# Mutating a nanobody against a DUF4258 domain-containing protein

The target, a DUF4258 domain-containing protein from Actinomycetes: MAQFLFVRRIRFTQSARKHRIGTARVLAVIRGQPPRIVPPPGPGLDEQWHWLGVDDRGLELEVIAVLTEKYLLVIHAMPTAFRRNEP

The starting nanobody, numbered sequentially along its chain: QVQLQESGGGLVQAGGSLRLSCAASGRTSSIKTMGWFRQAPGKEREFVAAVILLLDLPYYADSVKGRFTISRDNAKNTVFLQMNSLKPEDTAVYYCAGSRRRAVSTDPNKYDYWGKGTQVTVSS

This is the structural model for those sequences.
């Protein structure tokens, strides 16, 4: 099934897990809308894929990833409400 | 050299279904994204759906979400568009498109390969 292939092609960095956003919530945001492509932040780096969208619980997340040759590497996943409330 | 060939178009009553196919041939390894655009008379070509092949990750235009499903057959370099709950406003020539880029875009100018198109006509 297409869903099994996609799940096997996604990876999370330690920094992406910082806010404990589960895989299903991140996938819902990624599937819900195409990413905004952001130019590489520096030489030798890949463009970043940015999503801003609502997860399967109805909460807005920011998700950032880099597409490698083999998989989508999620480097950031955070509720947008958390950014406004962060101390 | 890449060739894209659509099939499955035709005449269907409103509320009906059609399944479009797009077979890719030639140097298909260069294709990273495949998708569908459509063009009604007097209108610009508009994005319908596309899939990032590496990820099997589909995206849809808002006007077709929930009604259309894009899928693929990895073994045959073929992409399908299942069109359900068809409306007269879905009437258009449907074009298969392919891109060497791994990102989805709604801009037709971001796609490198195009089929000749297949007519879909939805009668009321």
């Amino acid at each position: 099934m297409a869903q099994f292939l996609f799940v096997r092609r996604i990876r999370f960095t330690q920094s992406a897990r910082k806010h404990r956003i589960g895989t299903a919530r991140v996938l819902a945001v990624i599937r819900g809308q195409p990413p905004r492509i952001v130019p590489p932040p520096g030489p030798g780096l890949d463009e970043q894929w940015h999503w801003l969208g609502v997860d399967d619980r109805g909460l807005e997340l920011e998700v950032i990833a880099v597409l490698t040759e083999k998989y989508l590497l999620v480097i950031h996943a955070m509720p947008t409400a958390f950014r406004r409330n962060e101390p | 050299q890449v060739q894209l060939q659509e099939s499955g178009g035709g005449l269907v009553q409103a509320g009906g279904s059609l399944r479009l196919s797009c077979a890719a041939s030639g140097r298909t390894s260069s294709i990273k994204t495949m998708g569908w655009f459509r063009q009604a008379p007097g209108k610009e070509r508009e994005f319908v759906a596309a899939v990032i092949l590496l990820l099997d990750l589909p995206y849809y235009a808002d006007s077709v979400k929930g009604r259309f499903t894009i899928s693929r057959d990895n073994a045959k370099n073929t992409v399908f568009l299942q069109m359900n709950s068809l409306k007269p406003e879905d009437t258009a020539v449907y074009y298969c498109a392919g891109s060497r880029r791994r990102a989805v875009s709604t801009d037709p100018n971001k796609y490198d390969y195009w089929g000749k198109g297949t007519q879909v006509t939805v009668s009321s």

All structures and outcomes here are computed predictions, untested by experiment.

## Step 1: Y59M and R102M

The binder's Y59, in CDR2, hydrogen-bonds to the target's I30 backbone and touches Q33, P34 and P35. Its R102, in CDR3, touches target L67 and hydrogen-bonds to the T68 backbone. Is Y59M with R102M predicted to bind worse than the parent, the best design so far?

Yes, far worse. The binder cannot be reliably placed, perhaps because methionine side chains can supply neither hydrogen bond. The parent stays.

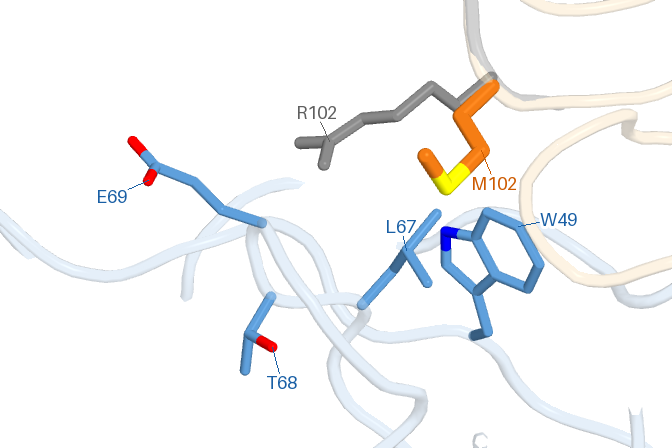
R102M (old side chain gray, new orange), overlaid on the parent's pose near target W49, L67, T68 and E69 (blue). Throughout, dashed lines are the polar contacts of just the one model drawn; the text counts only contacts that most of the models share.

## Step 2: L57F

The binder's L57, in CDR2, rests against target F6, I30 and R31. What is your call on L57F: keep, cut or indifferent?

Cut; predicted binding worsens sharply, and no dependable pose emerges. A rigid ring may not fit where leucine does.

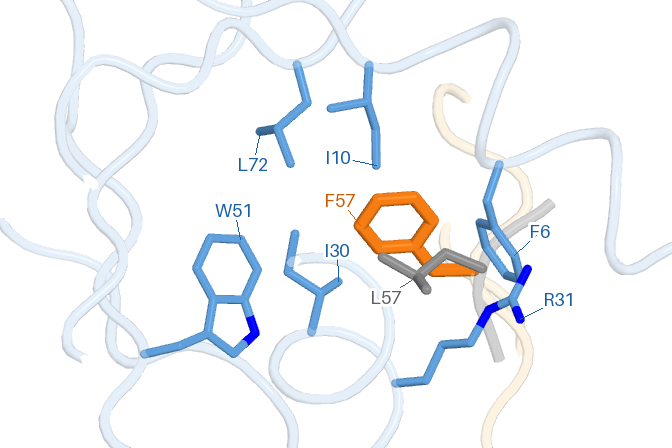
L57F among target F6, I30, R31 and W51.

## Step 3: L57V

Would L57V, a smaller side chain against target F6, I30 and R31, strengthen the modelled grip?

No, it weakens the grip greatly, leaving the binder's position uncertain. With larger and smaller replacements both losing, leucine's shape probably matters.

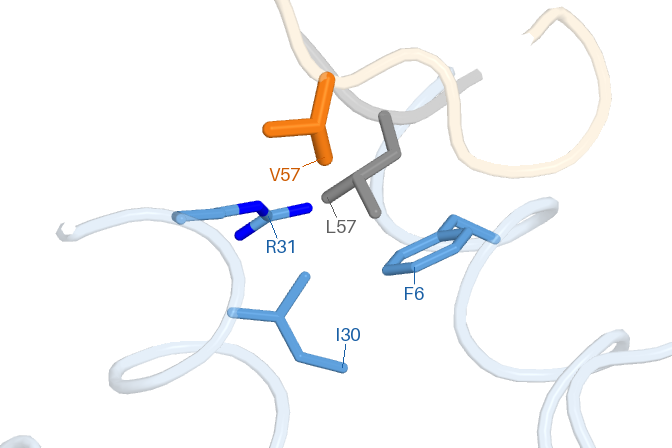
L57V beside target F6, I30 and R31.

## Step 4: L55W

The binder's L55, in CDR2, meets the target's hydrophobic F6, L67 and L72. Where does L55W belong: stronger predicted binder, weaker, or no change?

Much weaker, with no trustworthy placement. Tryptophan is hydrophobic too, but likely too bulky here.

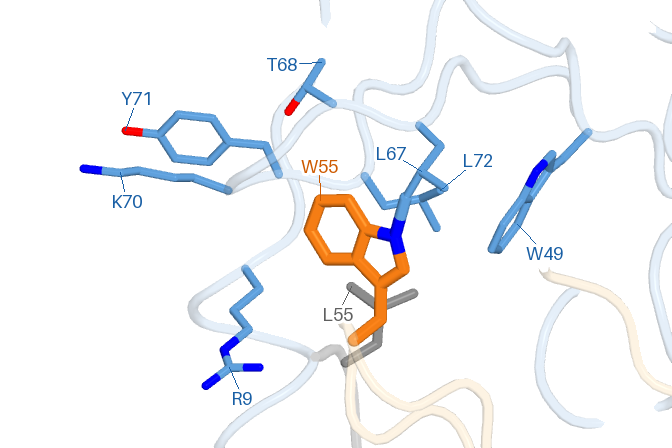
L55W near target W49, L67, Y71 and L72.

## Step 5: D56G and R102L

The binder's D56, in CDR2, touches target A2 and L5, while R102 engages target L67 and T68. Is D56G with R102L expected to bind worse?

Yes, much worse, and the pose is unresolved. Glycine may loosen the loop, or leucine may suit position 102 poorly; the pair cannot tell us which.

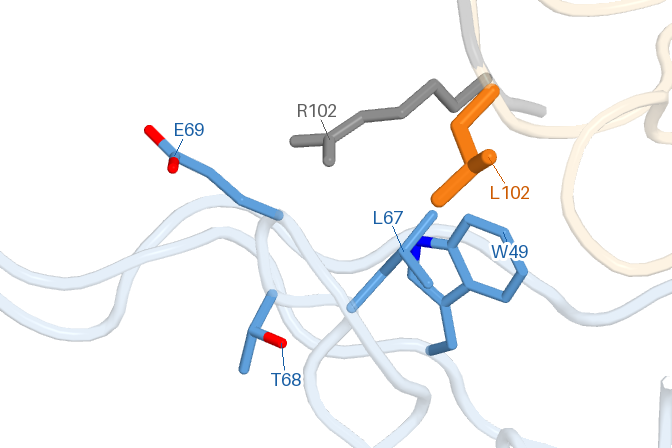
R102L overlaid on the parent's pose near target L67 and T68.

## Step 6: Y59T and R102K

Y59T shortens the binder's side chain along target I30 and P34, while R102K retains the charge beside target L67 and T68. Keep, cut or indifferent?

Cut; computed binding falls steeply, without a settled pose. Threonine has a hydroxyl but probably lacks tyrosine's reach, though lysine may share the blame.

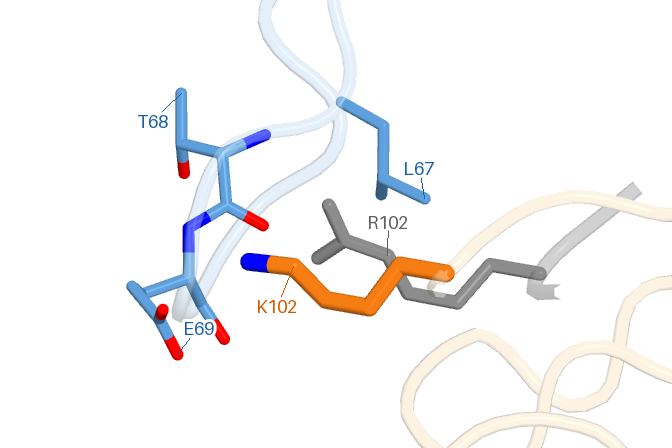
R102K beside target L67, T68 and E69.

## Step 7: Y59F and A103F

The binder's Y59 hydrogen-bonds to target I30, and its A103, in CDR3, touches target I37. Would phenylalanine at both positions strengthen the predicted grip?

No, it weakens the grip severely, and the docking is unreliable. The missing hydroxyl at 59 or crowding at 103 could be responsible.

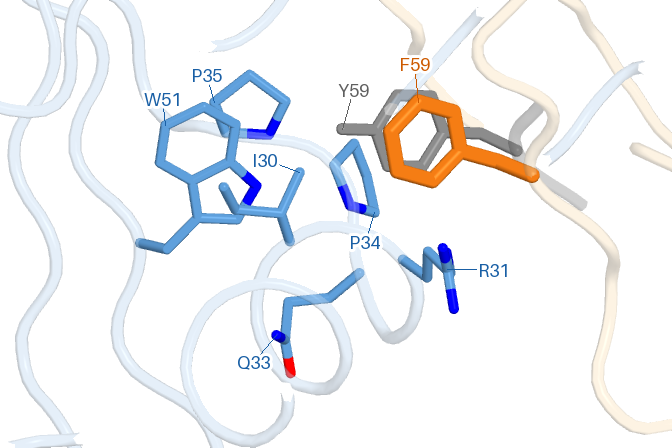
Y59F beside target I30, Q33, P34 and P35.

## Step 8: D56Y

D56Y replaces the binder's aspartate against target A2 and L5 with an aromatic ring. Is the prediction stronger, weaker or unchanged?

Essentially unchanged, so the parent stays. Y56 touches target L5 but not A2, and the binder's L55 gains target W49. Charge at 56 appears dispensable.

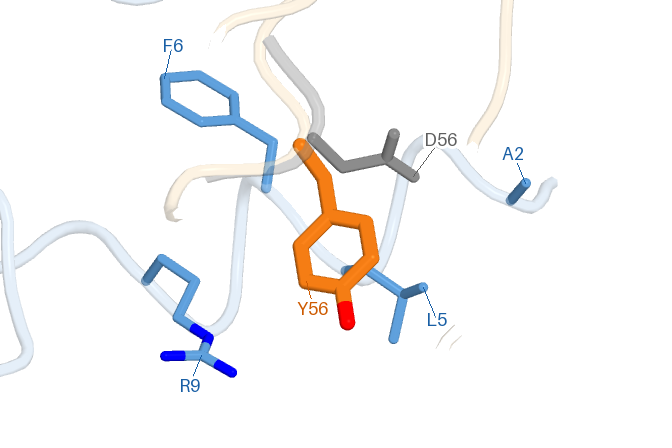
D56Y near target A2, L5, F6 and R9.

## Step 9: Y59V and A103W

Y59V shrinks the binder's side chain along target I30 and P34; A103W enlarges the one against target I37. Is this variant predicted to bind worse?

Yes, far worse, with no clear binding position. Valine cannot make tyrosine's hydrogen bond, and tryptophan may not fit.

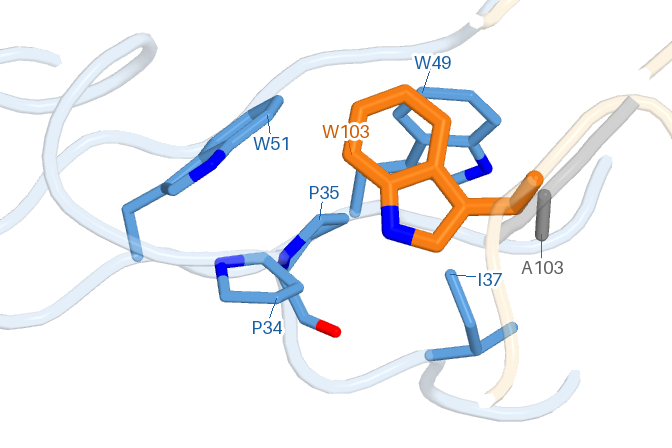
A103W overlaid on the parent's pose near target P35, I37 and W49.

## Step 10: L55Y

L55Y swaps the binder's leucine against target F6, L67 and L72 for tyrosine. Would you keep it, cut it or be indifferent?

Cut it; expected binding drops sharply, and the pose is doubtful. As with tryptophan, the ring seems too large for this patch.

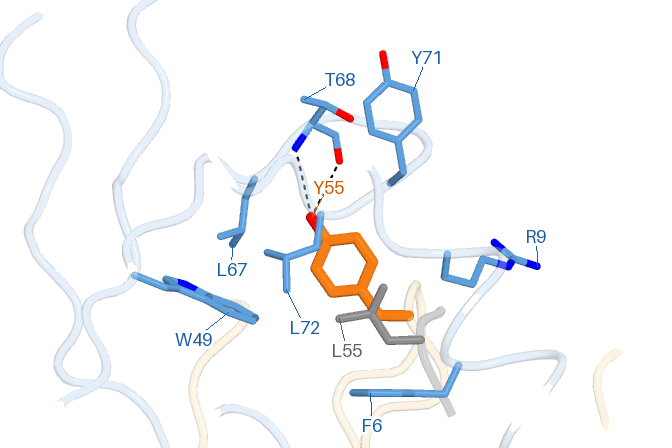
L55Y among target F6, W49, L67 and L72.

## Step 11: I31T and R102S

The binder's I31, in CDR1, has no lasting target contact, while R102 touches target L67 and hydrogen-bonds to T68. Would I31T with R102S strengthen the modelled grip?

Yes, it strengthens binding, and both mutations enter the new parent. T31 makes no lasting contact either, while S102 gives up arginine's partners and touches target W49. The T68 hydrogen bond is therefore dispensable. A small residue may settle more easily beside W49, but neither mutation can be credited alone.

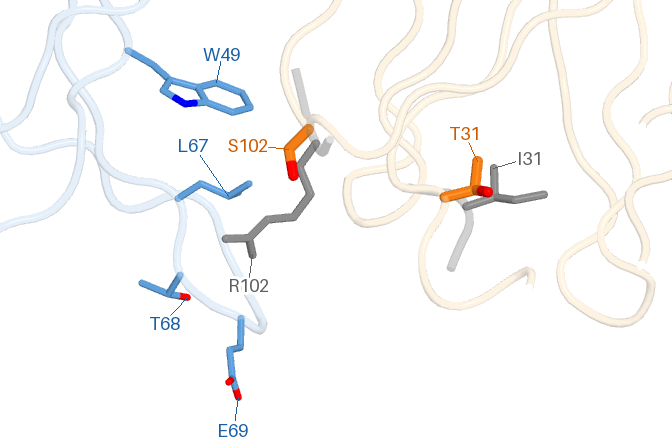
R102S and I31T, with target W49, L67, T68 and E69.

## Step 12: L57M and Y59F

The binder's L57 contacts target F6, I30 and R31, and Y59 hydrogen-bonds to target I30. Which bin suits L57M with Y59F: stronger, weaker or no change?

A much weaker predicted binder, lacking a credible pose. Methionine's different shape and phenylalanine's missing hydroxyl could each disturb the fit around I30.

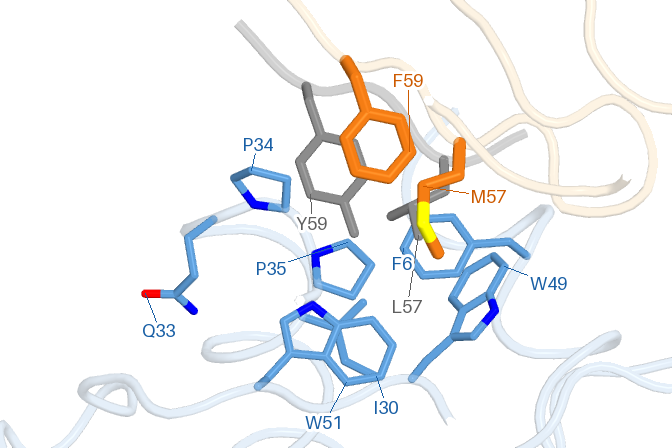
Y59F and L57M near target F6, I30, Q33 and P34.

## Step 13: Y59F and A103L

In this parent, the binder's A103 touches target W49 as well as I37, and Y59 still bonds to target I30. Is Y59F with A103L expected to bind worse?

Yes, far worse, and its placement is uncertain. Leucine may overfill alanine's space, but the lost hydroxyl at 59 is an equally plausible cause.

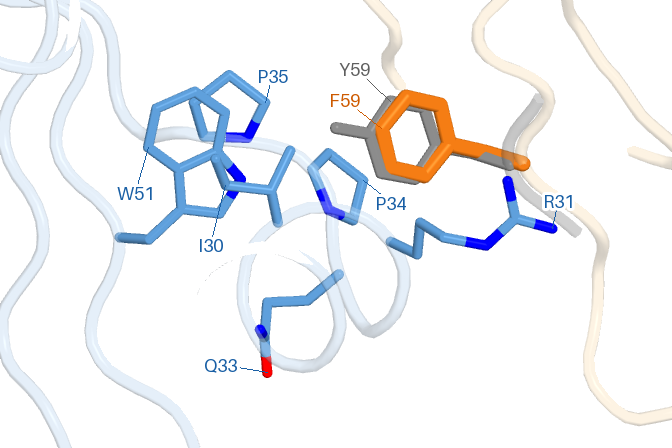
Y59F near target I30, R31, Q33 and P34.

## Step 14: L54I and L57I

The binder's L54, in CDR2, now touches target L67 and K70, while L57 meets target F6, I30 and R31. Isoleucine at both: keep, cut or indifferent?

Cut; predicted binding worsens greatly. I54 retains L67 but loses K70, I57 retains I30 and R31 but loses F6, and the binder's L55 slips off target L67. Branching closer to the backbone probably spoils the loop's fit.

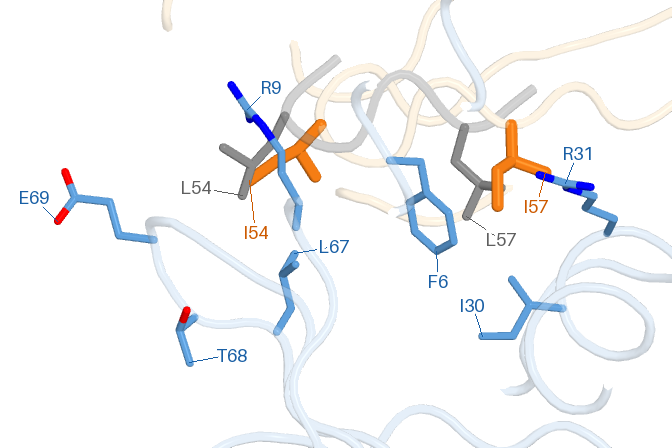
L54I and L57I near target F6, I30, R31 and L67.

## Step 15: L55I and Y59F

The binder's L55 now lies against target L67 and L72, and Y59 bonds to target I30. Would L55I with Y59F strengthen the computed grip?

No, it weakens the grip drastically, and no convincing pose remains. Altered branching at 55, the absent hydroxyl at 59, or both may be responsible.

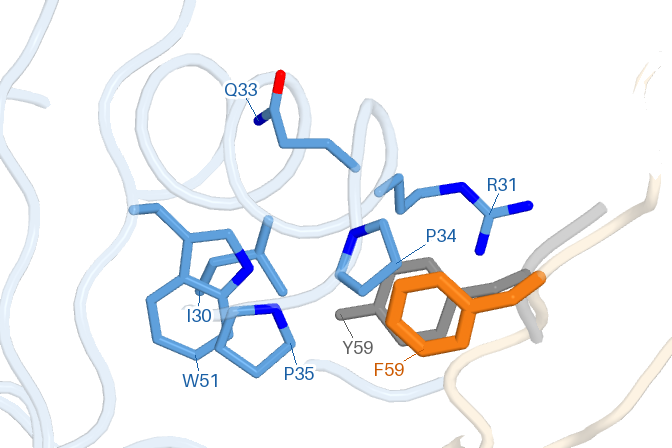
Y59F alongside target I30, P34, P35 and W51.

## Step 16: Y59L and S102M

The binder's Y59 runs along target I30, Q33, P34 and P35, and S102 touches target W49. Is Y59L with S102M a stronger predicted binder, a weaker one, or neither?

Far weaker, with an ill-defined pose. Leucine lacks tyrosine's ring and hydroxyl, and methionine may fit beside W49 less well than serine.

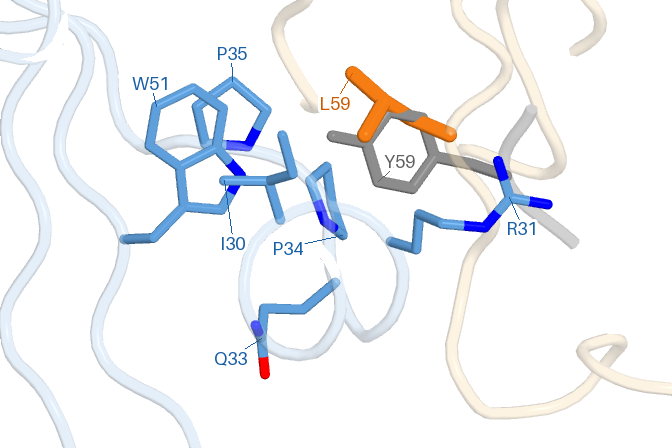
Y59L beside target I30, Q33, P34 and P35.

## Step 17: N109S

The binder's N109, in CDR3, makes no persistent target contact. Is N109S predicted to bind worse?

No, about equally, so the parent stays. S109 also sits clear of the target, which likely explains the result, although the binder's D56 picks up target L5.

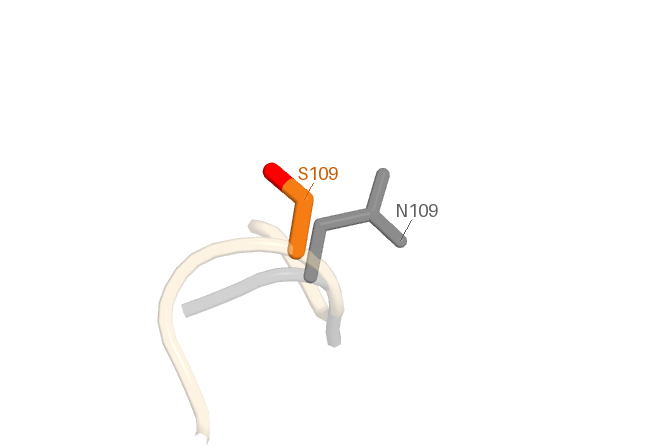
N109S, with no target residue close enough to draw.

## Step 18: L55K and S102R

L55K puts a charge where the binder's leucine meets target L67 and L72. S102R restores arginine where serine touches target W49. Keep, cut or indifferent?

Cut; modelled binding worsens sharply, and the binder finds no reliable position. Arginine was tolerated in the starting design, so lysine against hydrophobic residues is the likelier culprit, though the reversal may contribute.

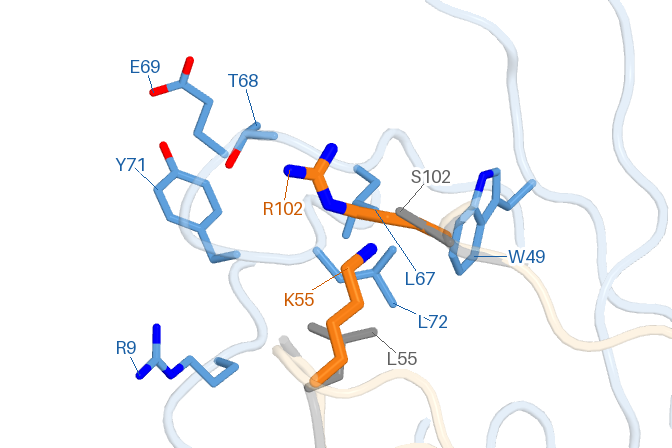
L55K and S102R overlaid on the parent's pose near target W49, L67 and L72.

## Step 19: I52Q

The binder's I52, in CDR2, leans on target W49. Would I52Q strengthen the predicted grip?

Yes, it strengthens binding, and the mutation is kept. Q52 still touches W49, and the binder's L55 gains that contact as S102 loses it. Glutamine's flexibility may let the loop settle around the ring, but L55 gained the same contact with D56Y to no benefit, so contacts alone do not explain the improvement.

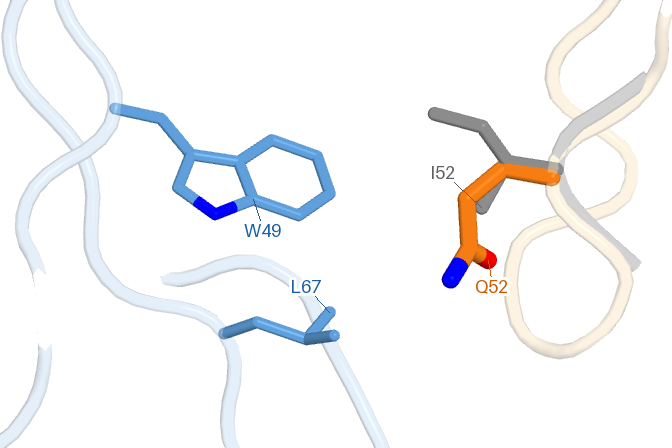
I52Q beside target W49 and L67.

## The final design

The best design carries I31T, I52Q and R102S: QVQLQESGGGLVQAGGSLRLSCAASGRTSSTKTMGWFRQAPGKEREFVAAVQLLLDLPYYADSVKGRFTISRDNAKNTVFLQMNSLKPEDTAVYYCAGSRRSAVSTDPNKYDYWGKGTQVTVSS

It is predicted to bind far better than the start, with moderate confidence in the modelled interface.

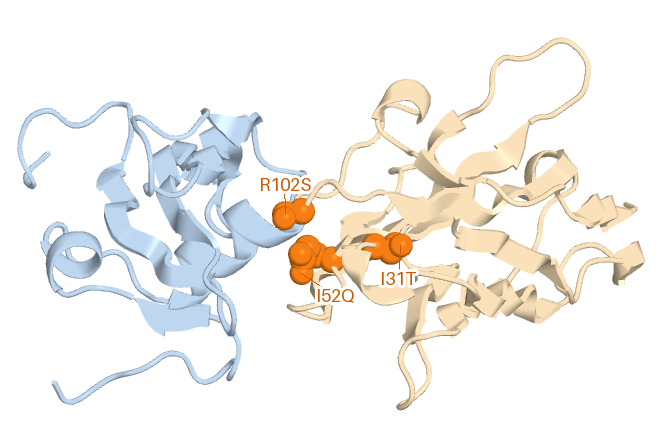
The final complex, target pale blue and binder pale orange, with mutated side chains as orange spheres.

## What this target wants

The predictions favor an interface carried mainly by CDR2, with leucines at binder positions 54, 55 and 57. In the final design, L54 touches target L67, E69 and K70; L55 meets W49, L67, Y71 and L72; and L57 rests on I30. They also favor Y59, which hydrogen-bonds to the target's I30 backbone and touches R31, Q33 and P34, although Y59, like L54, was never mutated alone.

Glutamine is preferred over isoleucine at binder position 52, against target W49. Small residues appear to suit CDR3: alanine at 103, against target P35, I37 and W49, and serine at 102, which arrived together with T31. Positions 56 and 109 each tolerate the substitution tried.

The clearest things to avoid are aromatic rings at 55 and phenylalanine or valine at 57. Paired mutations also argue, less firmly, against charge at 55, isoleucine in place of these leucines, bulk at 103 and losing the hydroxyl of Y59.